# Designing a minibinder against a bacterial 2Fe-2S ferredoxin

The target was a bacterial 2Fe-2S ferredoxin, a member of a family of iron-sulfur proteins that carry electrons. Its site combined a face of β-strands, rich in aromatic and basic residues, with an arginine-rich N-terminal segment.

Target sequence: MVGARRMTGRGAAAGALRRAGRMSQYERHVFVCDGKRCGRDGSEDVRDALKECVSRAGLKKRVRINRAGCLGQCGHGPMVVVYPEGVWYAGVDAAGGRRIGEEHLIGGRVVSALRYVAPPGDNKR

Starting 92-residue minibinder: MKLYIQIEEEDDGQYVYIITDKDTIILEKIKDVKDIIYSKDYLSIMADDEKGERIALLFELENDKIKPKLKIKKIEDDDDDDDDDEIKGFIL

Backbone model:
Amino acid sequence: MVGARRMTGRGAAAGALRRAGRMSQYERHVFVCDGKRCGRDGSEDVRDALKECVSRAGLKKRVRINRAGCLGQCGHGPMVVVYPEGVWYAGVDAAGGRRIGEEHLIGGRVVSALRYVAPPGDNKR
Amino acid sequence: MKLYIQIEEEDDGQYVYIITDKDTIILEKIKDVKDIIYSKDYLSIMADDEKGERIALLFELENDKIKPKLKIKKIEDDDDDDDDDEIKGFIL
Repeated sequence: MVGARRMTGRGAAAGALRRAGRMSQYERHVFVCDGKRCGRDGSEDVRDALKECVSRAGLKKRVRINRAGCLGQCGHGPMVVVYPEGVWYAGVDAAGGRRIGEEHLIGGRVVSALRYVAPPGDNKR
Repeated sequence: MKLYIQIEEEDDGQYVYIITDKDTIILEKIKDVKDIIYSKDYLSIMADDEKGERIALLFELENDKIKPKLKIKKIEDDDDDDDDDEIKGFIL
């Protein structure tokens, strides 16, 4: 899954060393996926609804929103995933995006009606 | 918890070190780190992989341990003007 390993070796002695530039502190990171390649227009409307809600609530510096490709759950899009809670939403349209923005991102409550529980062994890409 | 992220540039790409008091993870096969999003228990590294595809690598941070959680592919560039465009290191 992740191309990571526990560190030994290489150490700070190799190559040019640079600290990361700006690290952006956010309370939440939200990903919007169309779930199907032909449904990207729907995921854009969801992203716009979420961004509008976050902006109006003054949360633009606290909630990061990105569109993404497949989240391994094809056929369930548009999808919205909210971290750090790890909550997945499926079948989200613009109205659903506004609900997620108001209830979850602002109000701190999961929108149960849209919540998606991935089947075991989610081996989708 | 103290979190330290360091990027080393090498001939074969960037190496990203995620370091806490109890744990160290090295990310490899990174062409270019684009953004680092963090909170007290969450970390996302947004980067271009070795093939130029934009990805996000998500980690939970718990008890000074770094737990890989998810890799998300085909991240689109966002157009937020307040998102940092200085990802290449802290200016010391």

All structures and binding outcomes described here were computed, and none was measured. In the starting model, binder strand 4 paired with the target's backbone at S24 and Y26, while strands 5 to 7 covered target H29, F31 and Y83. An acidic binder loop ran past target R64, R67 and K51. Each variant was built on the running best and compared with it.

## The binder's sheet and the aromatic patch

The first variant was E8F+L70I+I75F. Binder E8 had grazed target G11, L70 had rested on target Y83, and I75 had lain against target F31, N66 and A68. Predicted affinity was sharply reduced, and no reliable pose emerged. A phenylalanine may have been too bulky for the space I75 filled, although either of the other edits could have been responsible.

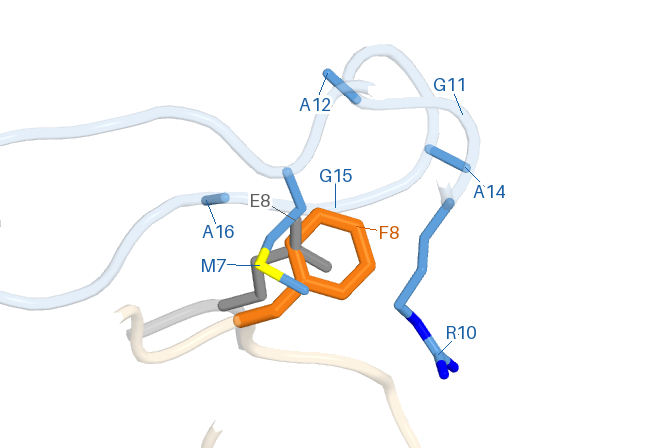
E8F near target R10, G11 and G15, with the old side chain gray, the new one orange and target residues blue. Only one of the repeated predictions is pictured each time, with dashes for its possible hydrogen bonds; the discussion ignores those that don't recur across predictions.

In E9D+K73N+K88R, binder E9 had brushed target G15, K73 had formed a backbone hydrogen bond with target G69, and K88 had made no lasting contact. The computed effect on binding was neutral. D9 and R88 had no steady partners, while N73 kept the bond to target G69, as is reasonable for an interaction made by the main chain.

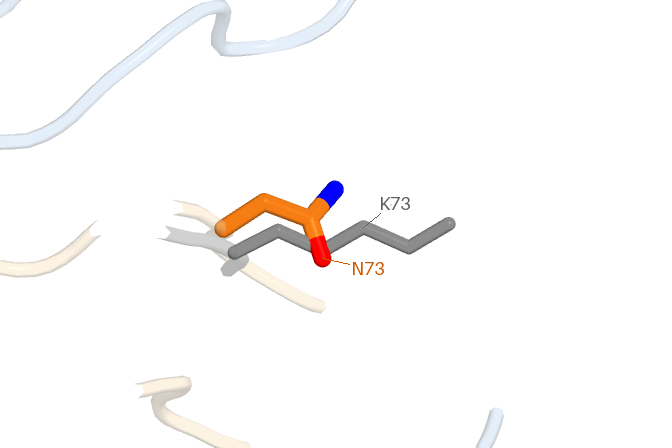
K73N, with no target residue near enough to draw.

Y15W enlarged a strand 2 residue that had no steady contact with the target. It produced essentially unaltered predicted binding. The pose shifted and binder Y17 left target M7, but the tryptophan found no partner of its own.

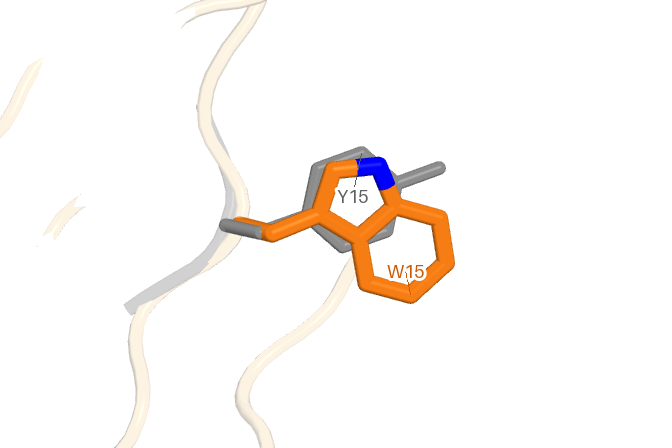
Y15W, with the old binder overlaid on the new pose and no target residue within drawing range.

E8I+L58R+D79S replaced binder E8, beside target G11; L58, which lay on target F31 and Y83; and D79, which had no regular partner. Modelled affinity fell steeply, and the complex could not be placed with confidence. Burying a charge against two aromatic rings was a plausible cause, but the edit at position 8 could not be excluded.

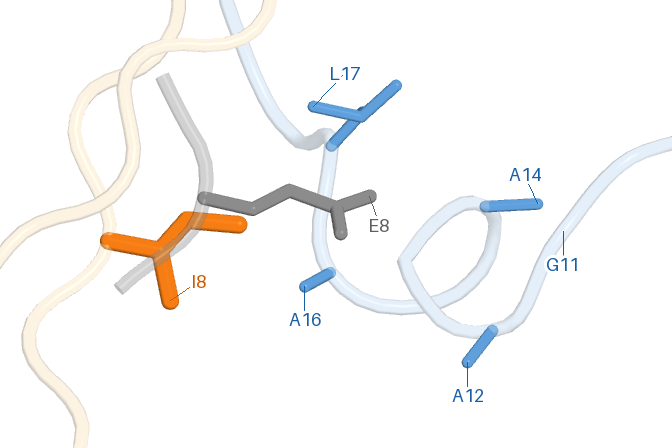
E8I beside target G11, A12, A14, A16 and L17.

In D35E+L58W+E86W, binder D35 had formed a salt bridge with target R64, L58 again lay on target F31 and Y83, and E86 had no steady contact. The prediction was strongly unfavorable, with no dependable pose. Both replacements of L58 were larger than leucine, suggesting a tight fit at the aromatic patch, though neither was tested alone.

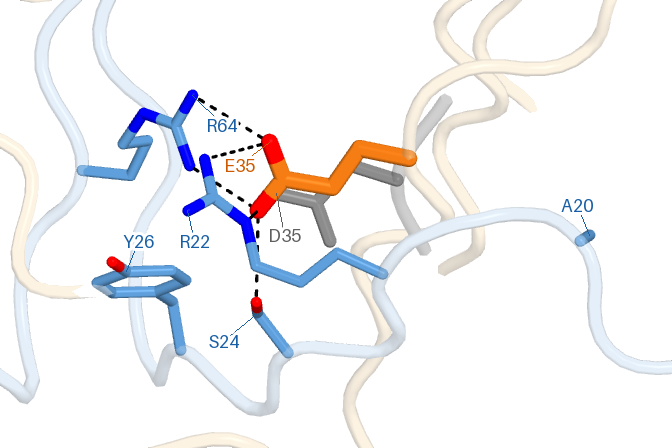
D35E among target R22, S24, Y26 and R64.

## The paired strand and the target's N-terminal segment

I26V+Y38L+K40G shortened three side chains. Binder I26 had touched target M7, and K40 had no steady partner. Y38 had lain against target M23, S24 and Q25 while pairing through its backbone with target S24 and Y26. The edits produced tighter predicted binding, and this variant became the running best.

In a shifted pose, L38 kept the backbone pairing and the contact with target Q25, and G40 lightly touched target Y26 and P84. V26 lay against target R5 and M7 and made a backbone hydrogen bond with that arginine. Binder I25, K29 and I30 picked up target R6, M1 and V2, respectively. The smaller side chains may have let the binder settle against the N-terminal segment, but no single edit could be credited.

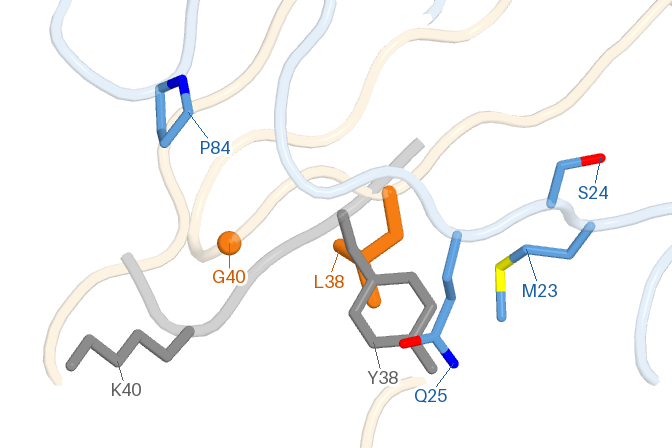
Y38L and K40G with target M23, S24, Q25 and P84.

In I5L+A56S+I66M, binder I5 had rested on target M23, A56 had touched target F31, and the backbone of I66 had hydrogen-bonded to target R6. Predicted affinity was reduced. L5 only skimmed target L17, R19 and G21, while binder L3 took up target M23. S56 still touched target F31, but M66 and I25 both lost target R6. That loss, or a polar hydroxyl against the phenyl ring, may have outweighed a new hydrogen bond from binder D35 to target S24.

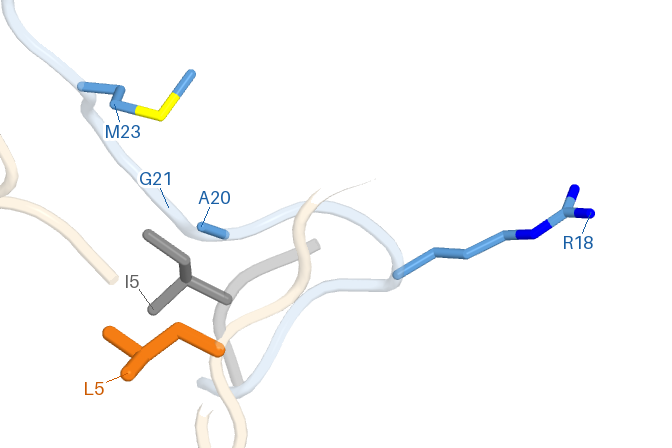
I5L near target R18, A20, G21 and M23.

Y4V removed a binder ring that had leaned on target L17. The computed effect was neutral. Valine made no lasting contact, so the original packing probably contributed little.

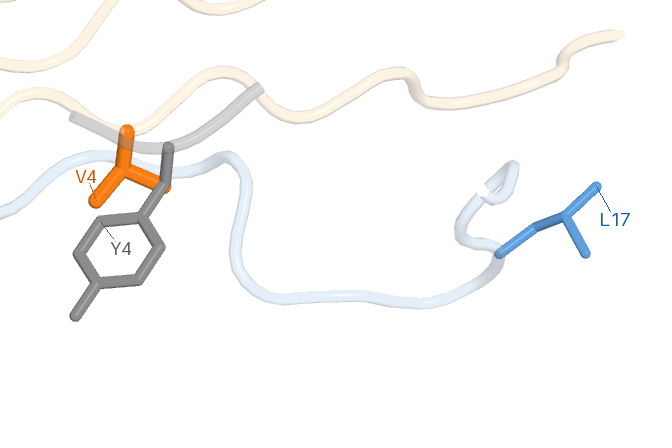
Y4V beside target L17.

D21E lengthened a binder loop residue that had no steady contact with the target. It produced tighter predicted binding and was carried into the running best. E21 had no steady partner either. Elsewhere, binder D81 gained a salt bridge with target K51, and K29 lost target M1. Any benefit was presumably indirect, and the contacts did not explain it.

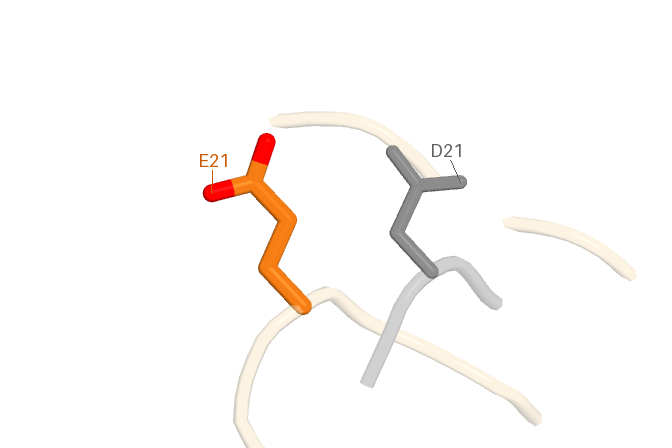
D21E, with no target residue close enough to appear.

In L3E+S39R, binder L3 had just reached target M23, while S39 had hydrogen-bonded to the backbone of target Y26 and lain against target R28. Predicted affinity was greatly reduced. E3 had no steady contact, and R39 lay against target E27 instead. Binder L38 lost its backbone pairing with target S24 and Y26 and its packing on target Q25, although D35 gained a bond to target S24 and L70 met target Y83. A long, positive side chain beside target R28 may have pried the strands apart, with L3E possibly contributing.

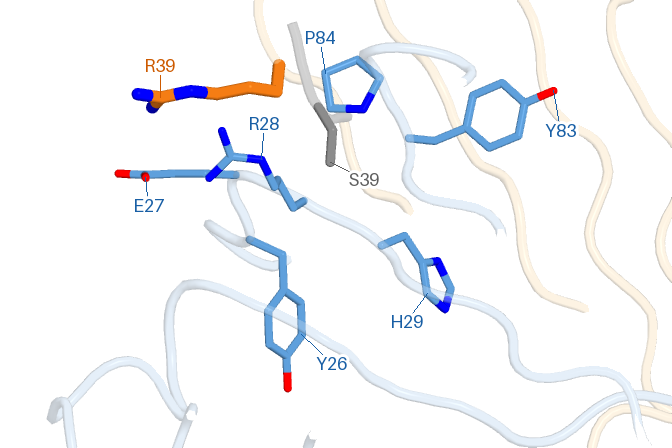
S39R among target Y26, E27, R28 and H29.

S39A+P68Y altered the same serine, beside target Y26 and R28, together with binder P68, which had touched target M1. The prediction was favorable, and the variant became the running best. A39 stayed against target R28 without the hydrogen bond, and Y68 had no steady partner. Binder L3 settled on target M23 and S44 hydrogen-bonded to target H29, while D81 lost target K51. Together with S39R, this suggested that small size mattered more than a hydroxyl at position 39, although the gain could have come from P68Y.

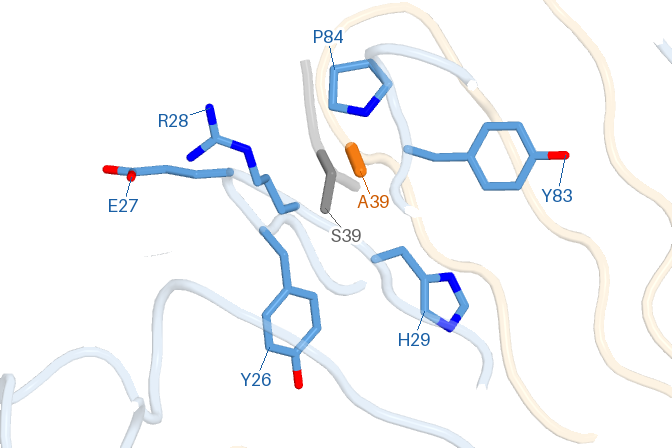
S39A with target Y26, E27, R28 and H29.

## The rim of the interface and the acidic loop

In Q6K+K69L+K73I, binder Q6 had hydrogen-bonded to target R18, K69 had no steady contact, and K73 had paired through its backbone with target G69. The edits produced much weaker predicted binding. The pose moved, with K6 against target A13, G15 and L17, L69 grazing target Y83, and I73 keeping the backbone bond. Binder Y4 and I5 gained contacts along target R18 to A20, but L3 lost target M23, I7 lost target R19, and D35 lost its salt bridge with target R64. The rearrangement apparently cost more than it returned.

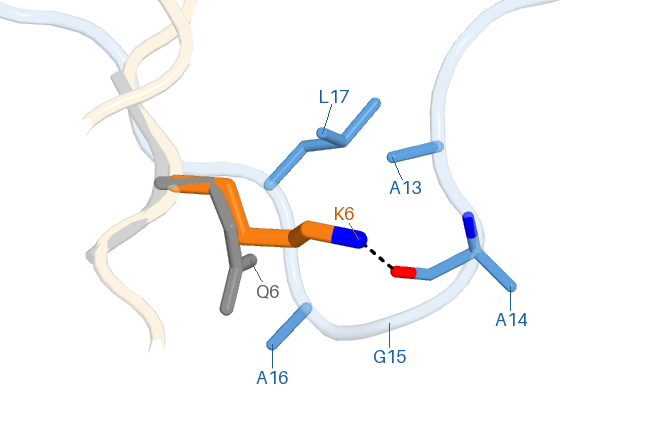
Q6K near target A13, G15 and L17, with the old binder overlaid on the new pose.

K69L+G89D changed two binder residues without steady target contacts. Predicted affinity was about unchanged. In a shifted pose, L69 rested on target Y83 and D89 remained unpartnered. Binder A39 exchanged target R28 for E27 and P84, and Y42 replaced S44 in hydrogen-bonding to target H29. These trades seemed to balance, making K69L alone an unlikely cause of the preceding decline.

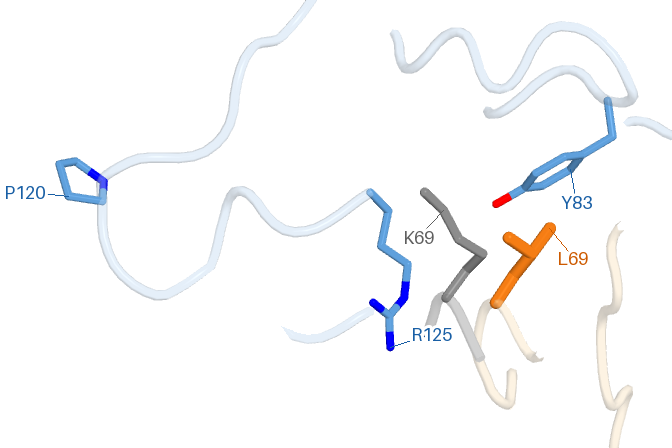
K69L with target Y83, P120 and R125.

In M46E+I87Y+F90I, binder M46 had lightly touched target H29, R64 and N66, I87 had no steady contact, and F90 had grazed target R22. The computed effect was unfavorable. E46 formed a salt bridge with target R64 and the backbone of binder E76 bonded to target N66, while Y87 and I90 had no partners. Binder L3, I7 and S44 lost target M23, R19 and H29, respectively. The new ion pair may not have repaid the cost of partly burying a carboxylate, though the edits were not separated here.

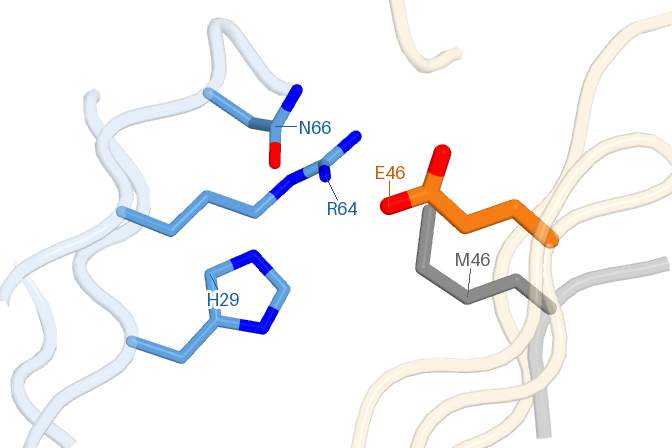
M46E beside target H29, R64 and N66.

E50D+I87Y changed two binder positions that had no lasting contact with the target. Predicted binding was essentially unaltered, and neither new residue found a partner. The backbone of binder V33 bonded to target R22, while L3 and I7 again lost target M23 and R19. Those two contacts therefore appeared dispensable.

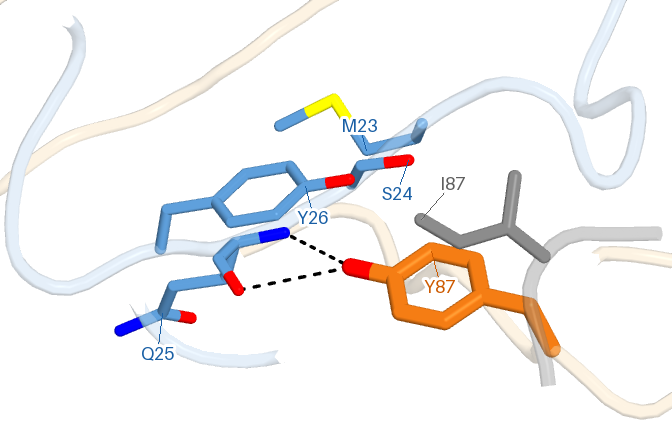
I87Y near target M23, S24, Q25 and Y26, with the old binder superimposed on the new pose.

Q6K was then tested alone, replacing the glutamine that bonded to target R18. Modelled affinity was about unchanged. K6 lay against target L17, and binder L38 gained target M23. By elimination, K73I or the combination of edits was the likelier source of the decline in Q6K+K69L+K73I. Since asparagine had been tolerated at position 73, a branched, nonpolar side chain may have suited it poorly.

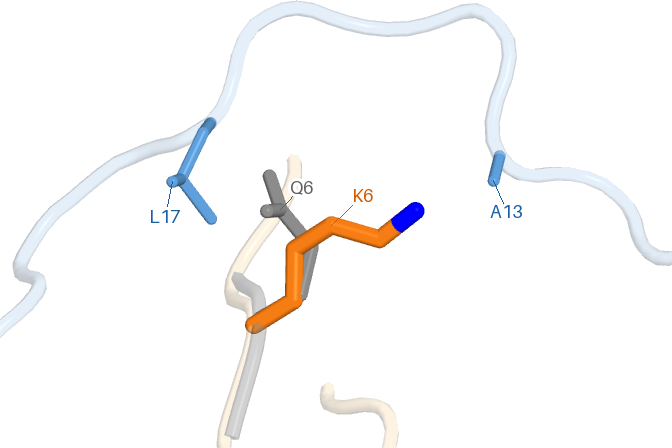
Q6K beside target A13 and L17, with the old binder laid over the new pose.

I87Y was also tested alone, at a helix position with no steady target contact. The prediction was neutral. Y87 remained unpartnered, and binder L57 gained target V2. This pointed to M46E or F90I as the likelier liability in M46E+I87Y+F90I.

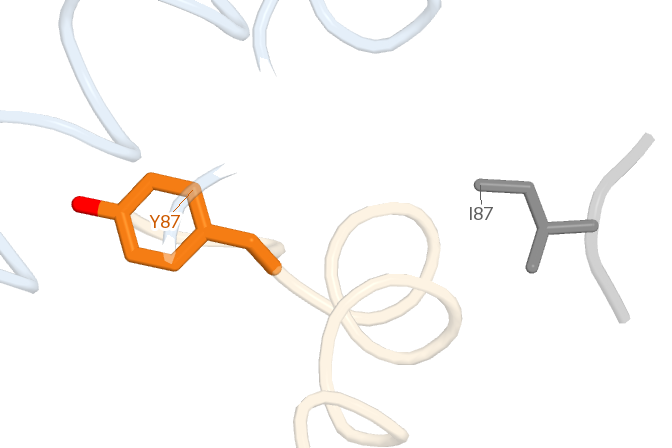
I87Y, with the old binder overlaid on the new pose and no target residue near enough to show.

D81W replaced a binder aspartate that had formed a salt bridge with target K60. It produced little change in predicted binding, and the running best stood. The tryptophan lay against target K51, V54, K60, V63, R64 and I65 and hydrogen-bonded to the backbone of target K60 and V63. Binder D84 gained a salt bridge with target K61. This broad packing may only have offset the lost ion pair.

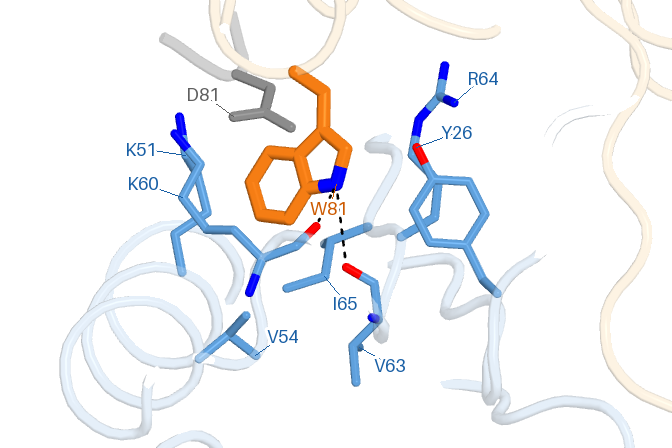
D81W among target K51, V54, K60, V63, R64 and I65.

## The assembled interface

The best design carried I26V+Y38L+K40G, D21E and S39A+P68Y. Its predicted binding was far better than that of the starting design, and its interface was modelled with confidence.

Final sequence: MKLYIQIEEEDDGQYVYIITEKDTIVLEKIKDVKDIILAGDYLSIMADDEKGERIALLFELENDKIKYKLKIKKIEDDDDDDDDDEIKGFIL

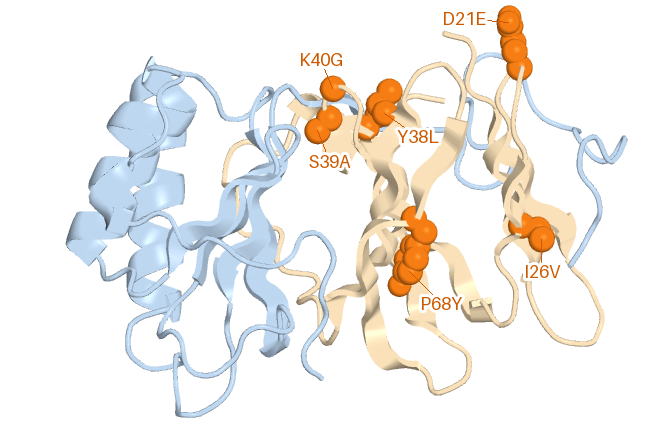
The whole final complex, with the target pale blue, the binder pale orange and side chains that differ from the start as orange spheres.

The predictions favored a binder that paired with the target's backbone at two places: binder I36 and L38 with target S24 and Y26, and binder K73 and K74 with target G69. Beside the first pairing, the best design had leucine at 38 and small residues at 39 and 40. Between the pairings, compact nonpolar side chains at binder A56, L58, I72 and I75 covered target F31, with L58 and Y42 against target Y83 and L70 against target W88. Binder I5 and I36 covered target M23, and S44 hydrogen-bonded to target H29. Acids lined the basic rim, with binder D35 meeting target R64, E76 meeting target R67, D80 meeting target R47 and K51, and D81 meeting target K60, although tryptophan served about as well at 81.

The predictions disfavored variants with larger residues at binder positions 58 or 75, nonpolar residues at 8, arginine at 39, glutamate at 46 or isoleucine at 73. Each warning came from combined edits and so remained tentative. On the whole, the models favored preserving the strand pairing and the close fit over the aromatic patch above adding contacts at the rim.